User: What surface does this nanobody cover on its target, an AAA+ ATPase domain-containing protein?

Target: MFTGTNTYIATSALQQAVNAAIVLEKPLLIKGEPGTGKTLLAQELANSLDTELIQWHIKSTTKAQQGLYEYDAVSRLRDSQLGDSRVNDVNNYIVKGKLWQAFEAAKRPVLLIDEIDKADIEFPNDLLLELDKMEFHVYETQQQVKAQIRPIVIITSNNEKEL

Starting nanobody: EVQLVESGGGLVQAGGSLRLSCAASGFTFSISVMYWYRQAPGKEREWVAAIDDRGITVYADSVKGRFTISRDNSKNTVYLQMNSLKPEDTAVYYCNVNRGRRVIVLDPYWGQGTQVTVSS

Predicted starting complex, target first:
């Protein structure tokens, strides 16, 4: 049970919300003004559980697919036209996203999705669907990526919008 | 507007049982995570139990095995069955709701509470 750390004092309400999120395997949404310690909570939780923290900083252009992976088809086509041997391994053109990193972690990681309110209106729903699925297919490599356990997800927002 | 009304509290002797109810309105109950908290005099409010929309339950260690949280979505009501009551269970019991369907939020919609007093 998370109760805070020597360097992070958590209110009773926050401690209970964190522990409910861990056990019920649901993301924890933390709303509040910038600089109020939301990122610190994620770091202290990861430290307390002796697991890694994976941070995904959300921007206005961020899409849920970027959390899975991106395939750089344009560079691969260009490299093929140039005769570059890198095209022989399609993995050279795959960029793993933060969800992929979390799903692969050997130990249940803490995944911080920072400032979700910066993305477009559709991003939160798309993200939550991918988190619920816990697996996805990489079409370019025919690889199936599947998590063994749902990551501990902390979502921050500077906005009071509901998810 | 969100409303939570607790009932069923009272005076009971140690070893006894009580069943608390929390009637809810003003939100979509069936998809919400419902909680029980308690606050003893001079102490901070502490979490007791939670139940999510799927019926999955979680309990504080101090009540595990003695208390059972349940819900009835047809009546928009969450219950706390308290068995083997001890004097240290004396507190005002509050229900609380997390209205987020797919996330846990810090949402301070609290009921008025119901007093439980366990005499030795």
């Amino acid at each position: 049970m998370f109760t805070g750390t020597n360097t992070y004092i958590a209110t009773s309400a926050l401690q209970q919300a964190v522990n409910a999120a861990i056990v019920l395997e649901k993301p924890l949404l933390i709303k509040g003004e910038p600089g109020t310690g939301k990122t610190l909570l994620a770091q202290e939780l990861a430290n307390s559980l002796d697991t890694e923290l994976i941070q995904w900083h959300i921007k206005s252009t961020t899409k849920a697919q970027q959390g899975l992976y991106e395939y750089d088809a344009v560079s691969r086509l260009r490299d093929s036209q140039l005769g570059d041997s890198r095209v022989n391994d399609v993995n050279n053109y795959i960029v793993k996203g933060k969800l992929w990193q979390a799903f692969e972690a050997a130990k249940r990681p803490v995944l911080l999705i920072d400032e979700i309110d910066k993305a477009d209106i559709e991003f939160p729903n798309d993200l939550l669907l991918e988190l619920d699925k816990m697996e996805f297919h990489v079409y370019e490599t025919q690889q199936q990526v599947k998590a063994q356990i749902r990551p501990i997800v902390i979502i921050t927002s500077n906005n009071e919008k509901e998810l | 507007e969100v409303q939570l009304v607790e009932s069923g509290g009272g005076l009971v002797q140690a070893g006894g049982s009580l069943r608390l109810s929390c009637a809810a309105s003003g939100f979509t109950f069936s998809i919400s995570v419902m909680y029980w908290y308690r606050q003893a005099p001079g102490k901070e409010r502490e979490w007791v139990a939670a139940i999510d929309d799927r019926g999955i339950t979680v309990y504080a260690d101090s009540v595990k095995g003695r208390f059972t949280i349940s819900r009835d979505n047809s009546k928009n009501t969450v219950y706390l069955q308290m068995n083997s009551l001890k004097p240290e269970d004396t507190a005002v019991y509050y229900c609380n709701v997390n209205r987020g369907r797919r996330v846990i939020v810090l949402d301070p919609y609290w009921g008025q509470g119901t007093q439980v007093t366990v005499s030795s």

Expert: It covers a largely hydrophobic patch formed by a helix, the following loop and an exposed strand edge. Binder CDR3 pairs with the backbone of target Pro27 and Leu29, while CDR2 meets target Val23, Leu24 and Lys26. Numbering is sequential along each chain. All structures and outcomes here are computed predictions, with no binding measurements behind them.

User: Should I expect Asp53→Glu to leave binding intact, or change it?

Expert: Change it, for the better, the prediction says. Both acids at this CDR2 position form a salt bridge with target Lys26. The longer glutamate may reach it more comfortably, although binder Arg45 loses a backbone hydrogen bond to target Ser12. This becomes the current lead.

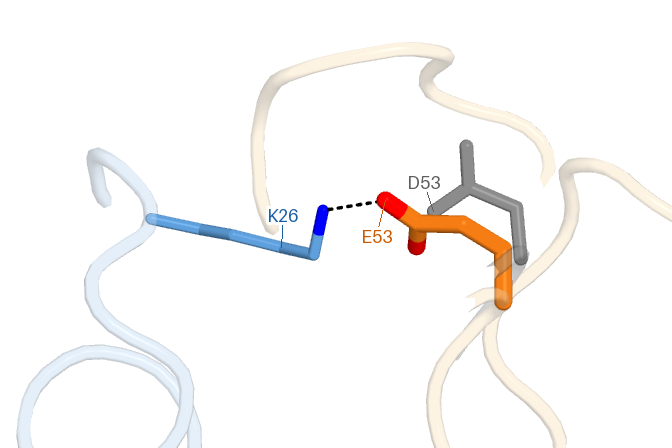
Asp53→Glu beside target Lys26, with the old side chain gray, the new one orange and target residues blue. The close-ups each come from a single predicted structure, whose polar contacts are dashed; the description keeps to bonds found in a majority of the models.

User: What's Val58→Tyr likely to do to binding?

Expert: Likely diminish it. Either CDR2 side chain rests against target Val23 and Leu24, but other contacts shift: binder Trp47 gains target Val23, for example, while binder Asp52 loses target Lys26. The ring may fit these surroundings only through an unfavorable adjustment. Valine stays.

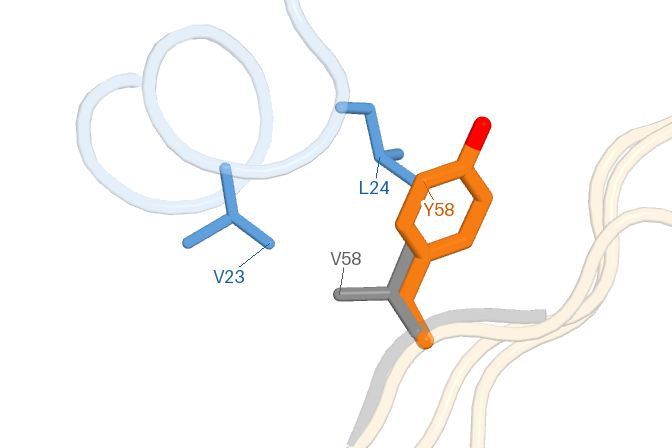
Val58→Tyr with target Val23 and Leu24, the old binder laid onto the new pose.

User: Is Val33→Ser/Tyr35→Arg likely to hurt the interaction?

Expert: Yes, it likely hurts badly, and no reliable bound arrangement emerges. In CDR1, Val33 originally touches target Lys26, while Tyr35 has no consistent partner. Losing nonpolar contact or adding positive charge near that lysine could be responsible. Neither edit is kept.

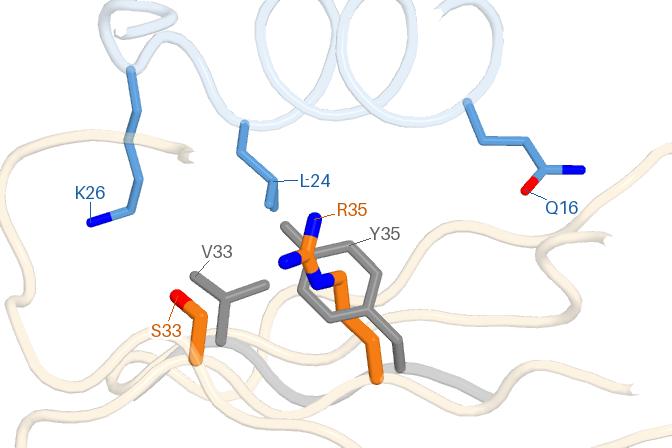
Val33→Ser/Tyr35→Arg with target Gln16, Leu24 and Lys26.

User: Can the Asp52→Ser variant out-bind the current lead?

Expert: No, it is predicted to fall far short. This CDR2 aspartate lies against target Leu24 and Lys26, and with serine the binder's placement is uncertain. Its size, its negative charge near the lysine, or both may matter.

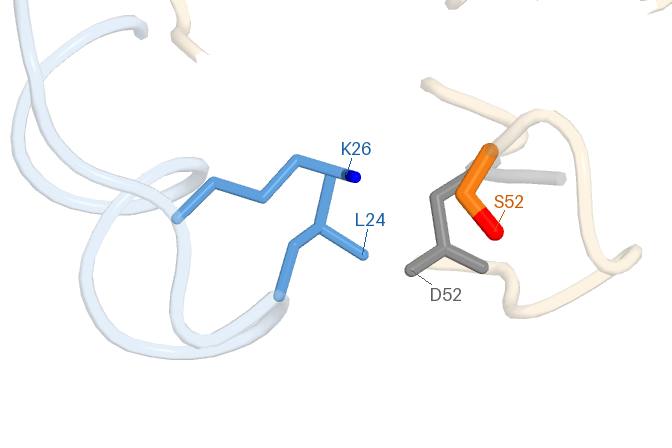
Asp52→Ser with target Leu24 and Lys26.

User: True or false: Tyr59→Lys would boost affinity.

Expert: False; predicted affinity stays about level. Neither side chain at this CDR2 position consistently reaches the target. Binder Arg45 regains its bond to target Ser12 without evident benefit, so the current lead stands.

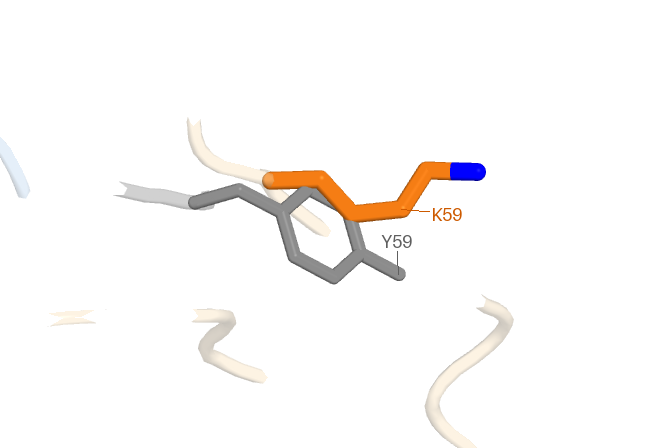
Tyr59→Lys, with no target residue close enough to draw.

User: Should I expect Tyr35→Leu/Pro108→Gln to change binding?

Expert: Yes, for the better in the prediction. Neither original residue has a steady target contact. Now Leu35 grazes target Ala20, and Gln108 in CDR3 hydrogen-bonds to the backbone of target Ala13. Binder framework residues Trp47 and Trp110 also gain contacts with target Val23 and Gln16, respectively. This step cannot divide the credit, and both edits join the current lead.

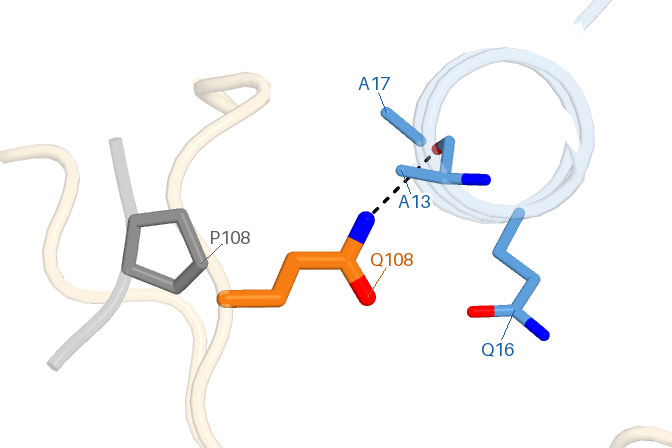
Pro108→Gln with target Ala13, Gln16 and Ala17.

User: What's Arg102→Ser/Ile104→Phe likely to do to binding?

Expert: Likely diminish it greatly. In CDR3, Arg102 hydrogen-bonds to target Asn125 and leans on target Leu128, whereas serine only brushes target Pro27. Phe104 preserves the backbone pairing but trades target Ala17 for Leu24, and binder Gln108 loses its hydrogen bond. Either the missing arginine or the bulky ring could explain this, and both edits are dropped.

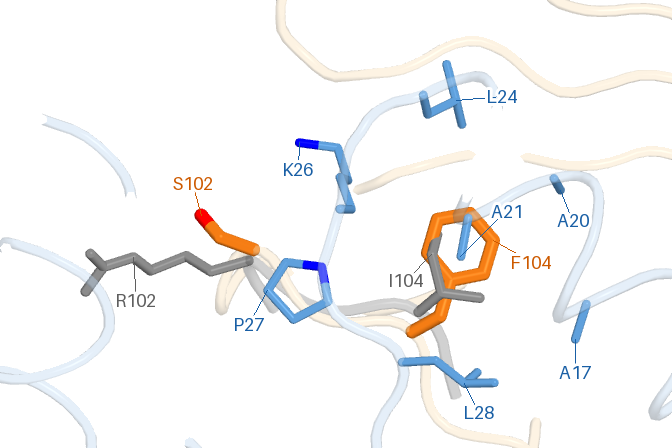
Arg102→Ser/Ile104→Phe with target Ala17, Ala20, Ala21, Leu24, Lys26, Pro27 and Leu28.

User: Is Val58→Tyr likely to hurt the interaction when made on the current lead?

Expert: No, it should actually help. Tyrosine again covers target Val23 and Leu24, but now the other contacts hold. The only background difference is Tyr35→Leu/Pro108→Gln, which may let the larger ring settle on that hydrophobic surface. Tyr58 is carried forward.

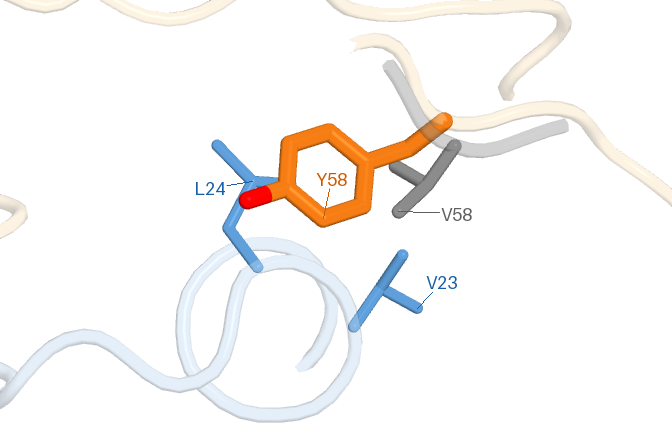
Val58→Tyr with target Val23 and Leu24.

User: Can the Gln108→Leu variant out-bind the current lead?

Expert: No, its modelled binding falls far short. Leucine still touches target Ala13, but its side chain cannot hydrogen-bond to the backbone. That suggests the polar bond is what makes glutamine valuable here.

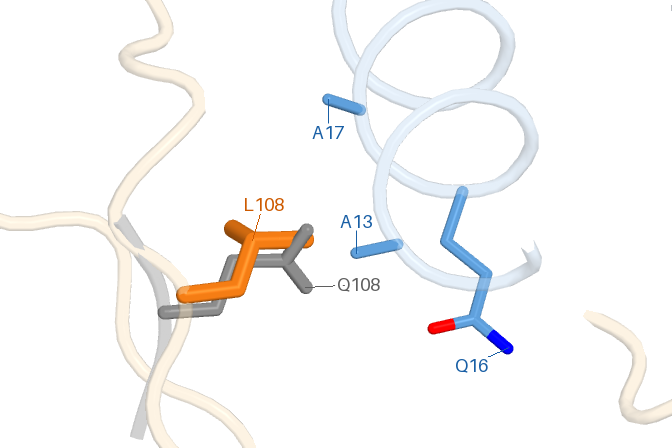
Gln108→Leu with target Ala13, Gln16 and Ala17.

User: True or false: Arg102→Thr/Val103→Leu would boost affinity.

Expert: False; expected affinity drops sharply, with no dependable complex predicted. In the current lead, both CDR3 residues contact target Leu128, and Val103 also nestles against target Pro27 and Leu29. Threonine may be too short or leucine too large; this step cannot tell which.

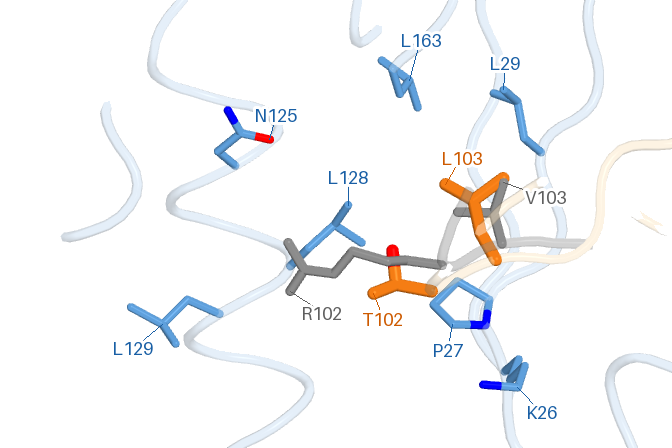
Arg102→Thr/Val103→Leu with target residues including Pro27, Leu29, Asn125 and Leu128.

User: Should I expect Tyr58→Ile/Val103→Gly to leave binding intact, or change it?

Expert: Expect a large change for the worse. The edits remove the ring over target Val23 and Leu24 and the side chain against target Pro27, Leu29 and Leu128. The binder can no longer be placed reliably, and either loss could contribute.

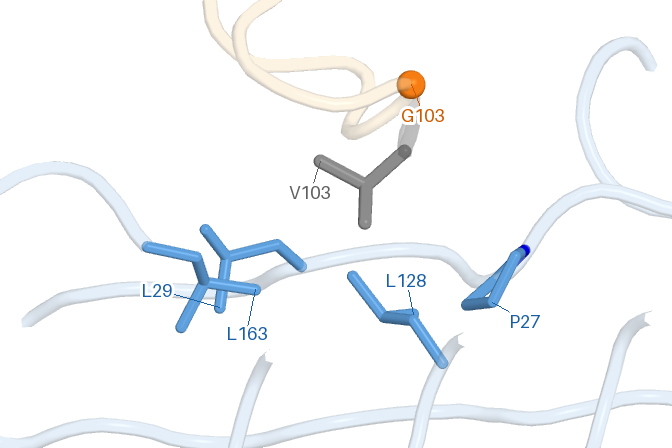
Val103→Gly with target Pro27, Leu29, Leu128 and Leu163, the variant laid onto the earlier design's pose.

User: What's Val33→Ile/Gly100→Asp likely to do to binding?

Expert: Likely diminish it. Val33 sits against target Leu24 and Lys26, which isoleucine only skims. CDR3 position 100 has no steady contact either way. Binder Arg99 gains a salt bridge to target Glu162, but the losses include binder Gln108's hydrogen bond and Ile104's contact with target Ala20, suggesting that CDR3 shifts.

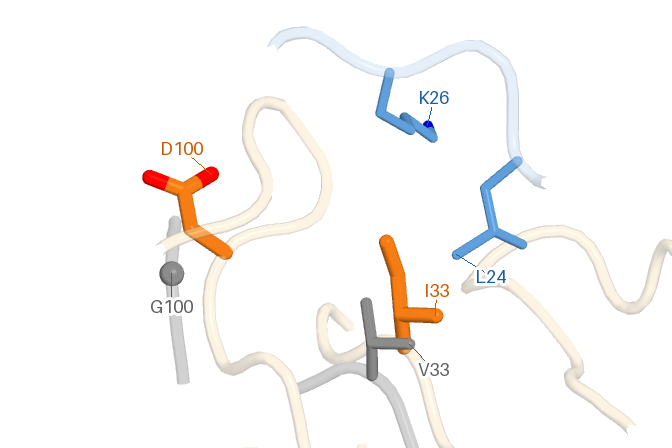
Val33→Ile/Gly100→Asp with target Leu24 and Lys26.

User: Is Val33→Ile alone likely to hurt the interaction?

Expert: No, it probably stays about the same. Isoleucine keeps contact with target Lys26, though not Leu24. This implicates Gly100→Asp, alone or in combination, in the previous step, perhaps because the loop needs glycine's flexibility. The current lead keeps Val33.

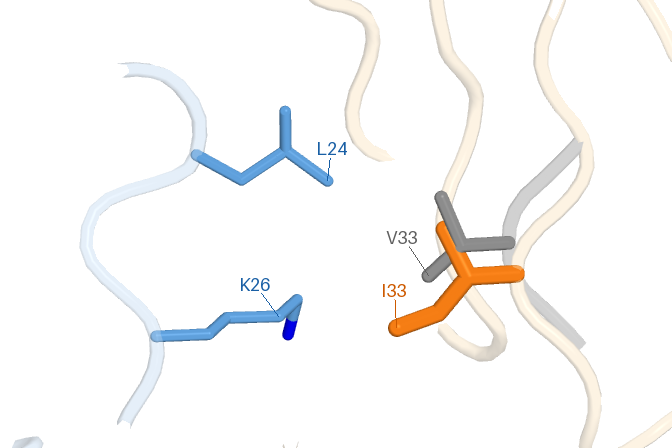
Val33→Ile with target Leu24 and Lys26.

User: Can the variant with only Val103→Gly out-bind the current lead?

Expert: No, it is predicted to fall far short, with no trustworthy placement. Glycine has no side chain to fill the space among target Pro27, Leu29 and Leu128, and it may loosen the neighboring backbone pairing. This edit could account for the earlier paired result, leaving Tyr58→Ile's own effect unknown.

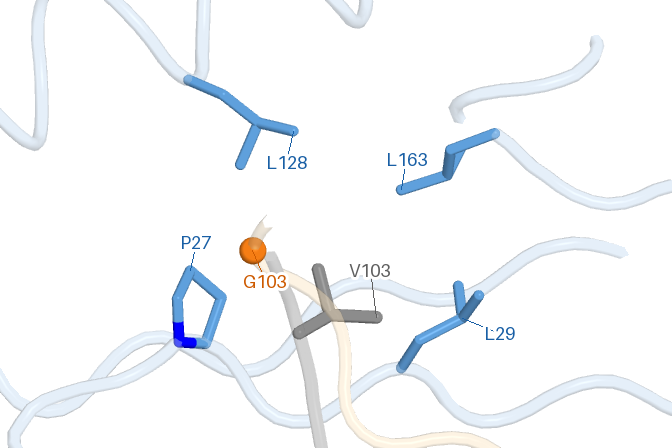
Val103→Gly with target Pro27, Leu29, Leu128 and Leu163, the variant overlaid on the earlier design's pose.

User: True or false: Leu35→Tyr would boost affinity.

Expert: False; computed affinity falls steeply. Leucine only grazes target Ala20, while tyrosine presses against both Ala20 and Leu24, yet binder Asp52 loses target Lys26. The same loss accompanies the first Val58→Tyr step, which also combines Tyr35 with Tyr58. The two rings may compete for room around target Leu24.

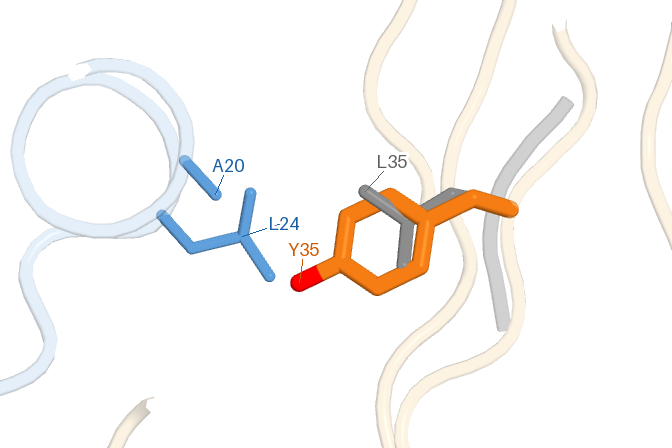
Leu35→Tyr with target Ala20 and Leu24.

User: Should I expect Leu106→Asn to leave binding intact, or change it?

Expert: Change it, much for the worse, according to the prediction. This CDR3 leucine lies against target Leu14, and with asparagine no convincing complex emerges. A polar amide probably substitutes poorly in that hydrophobic contact.

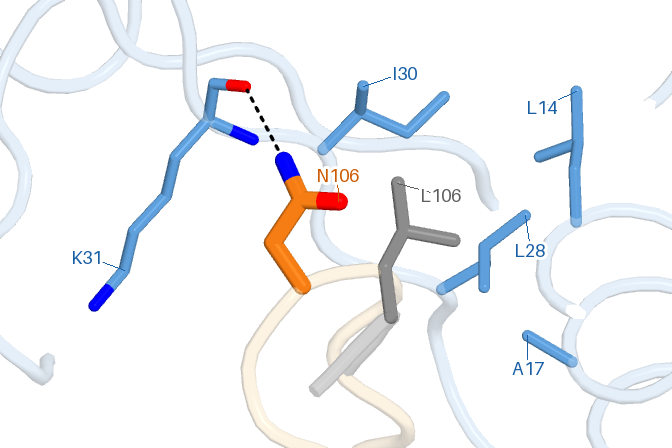
Leu106→Asn with target Leu14, Ala17, Leu28, Ile30 and Lys31.

User: Which design comes out best overall?

Expert: The one carrying Tyr35→Leu/Asp53→Glu/Val58→Tyr/Pro108→Gln. It is predicted to bind far better than the start, with a confidently modelled interface.

Final nanobody: EVQLVESGGGLVQAGGSLRLSCAASGFTFSISVMLWYRQAPGKEREWVAAIDERGITYYADSVKGRFTISRDNSKNTVYLQMNSLKPEDTAVYYCNVNRGRRVIVLDQYWGQGTQVTVSS

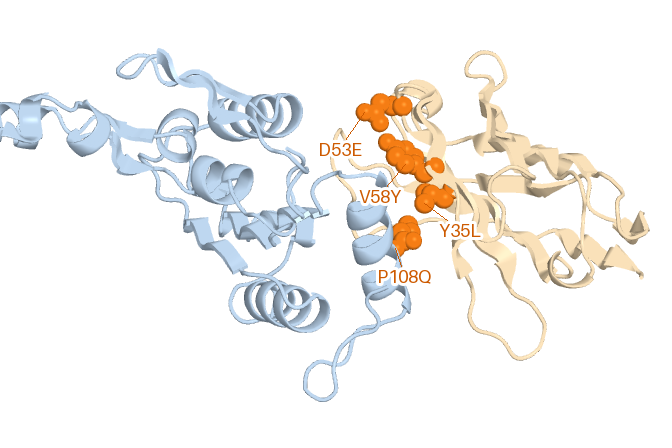
The final complex, with the target pale blue, the binder pale orange and side chains that differ from the start as orange spheres.

User: What does this target want from a binder?

Expert: The predictions favor a hydrophobic CDR3 stretch along the target's strand edge. Binder Ile104 pairs with the backbone of target Pro27 and Leu29 while reaching the helix, Val103 and Val105 contact target Leu29, and Leu106 covers target Leu14. Beyond that stretch, they favor glutamine at 108, hydrogen-bonded to target Ala13.

In CDR2, they favor Asp52 and Glu53 around target Lys26, and Tyr58 over target Val23 and Leu24, provided binder position 35 holds the smaller leucine. Isoleucine at 33 and lysine at 59 appear tolerated.

They argue against serine at 52, glycine at 103, asparagine at 106, leucine at 108, and tyrosines at both 35 and 58. Keeping Gly100, Arg102 and Ile104 also looks prudent, although that evidence comes only from paired edits.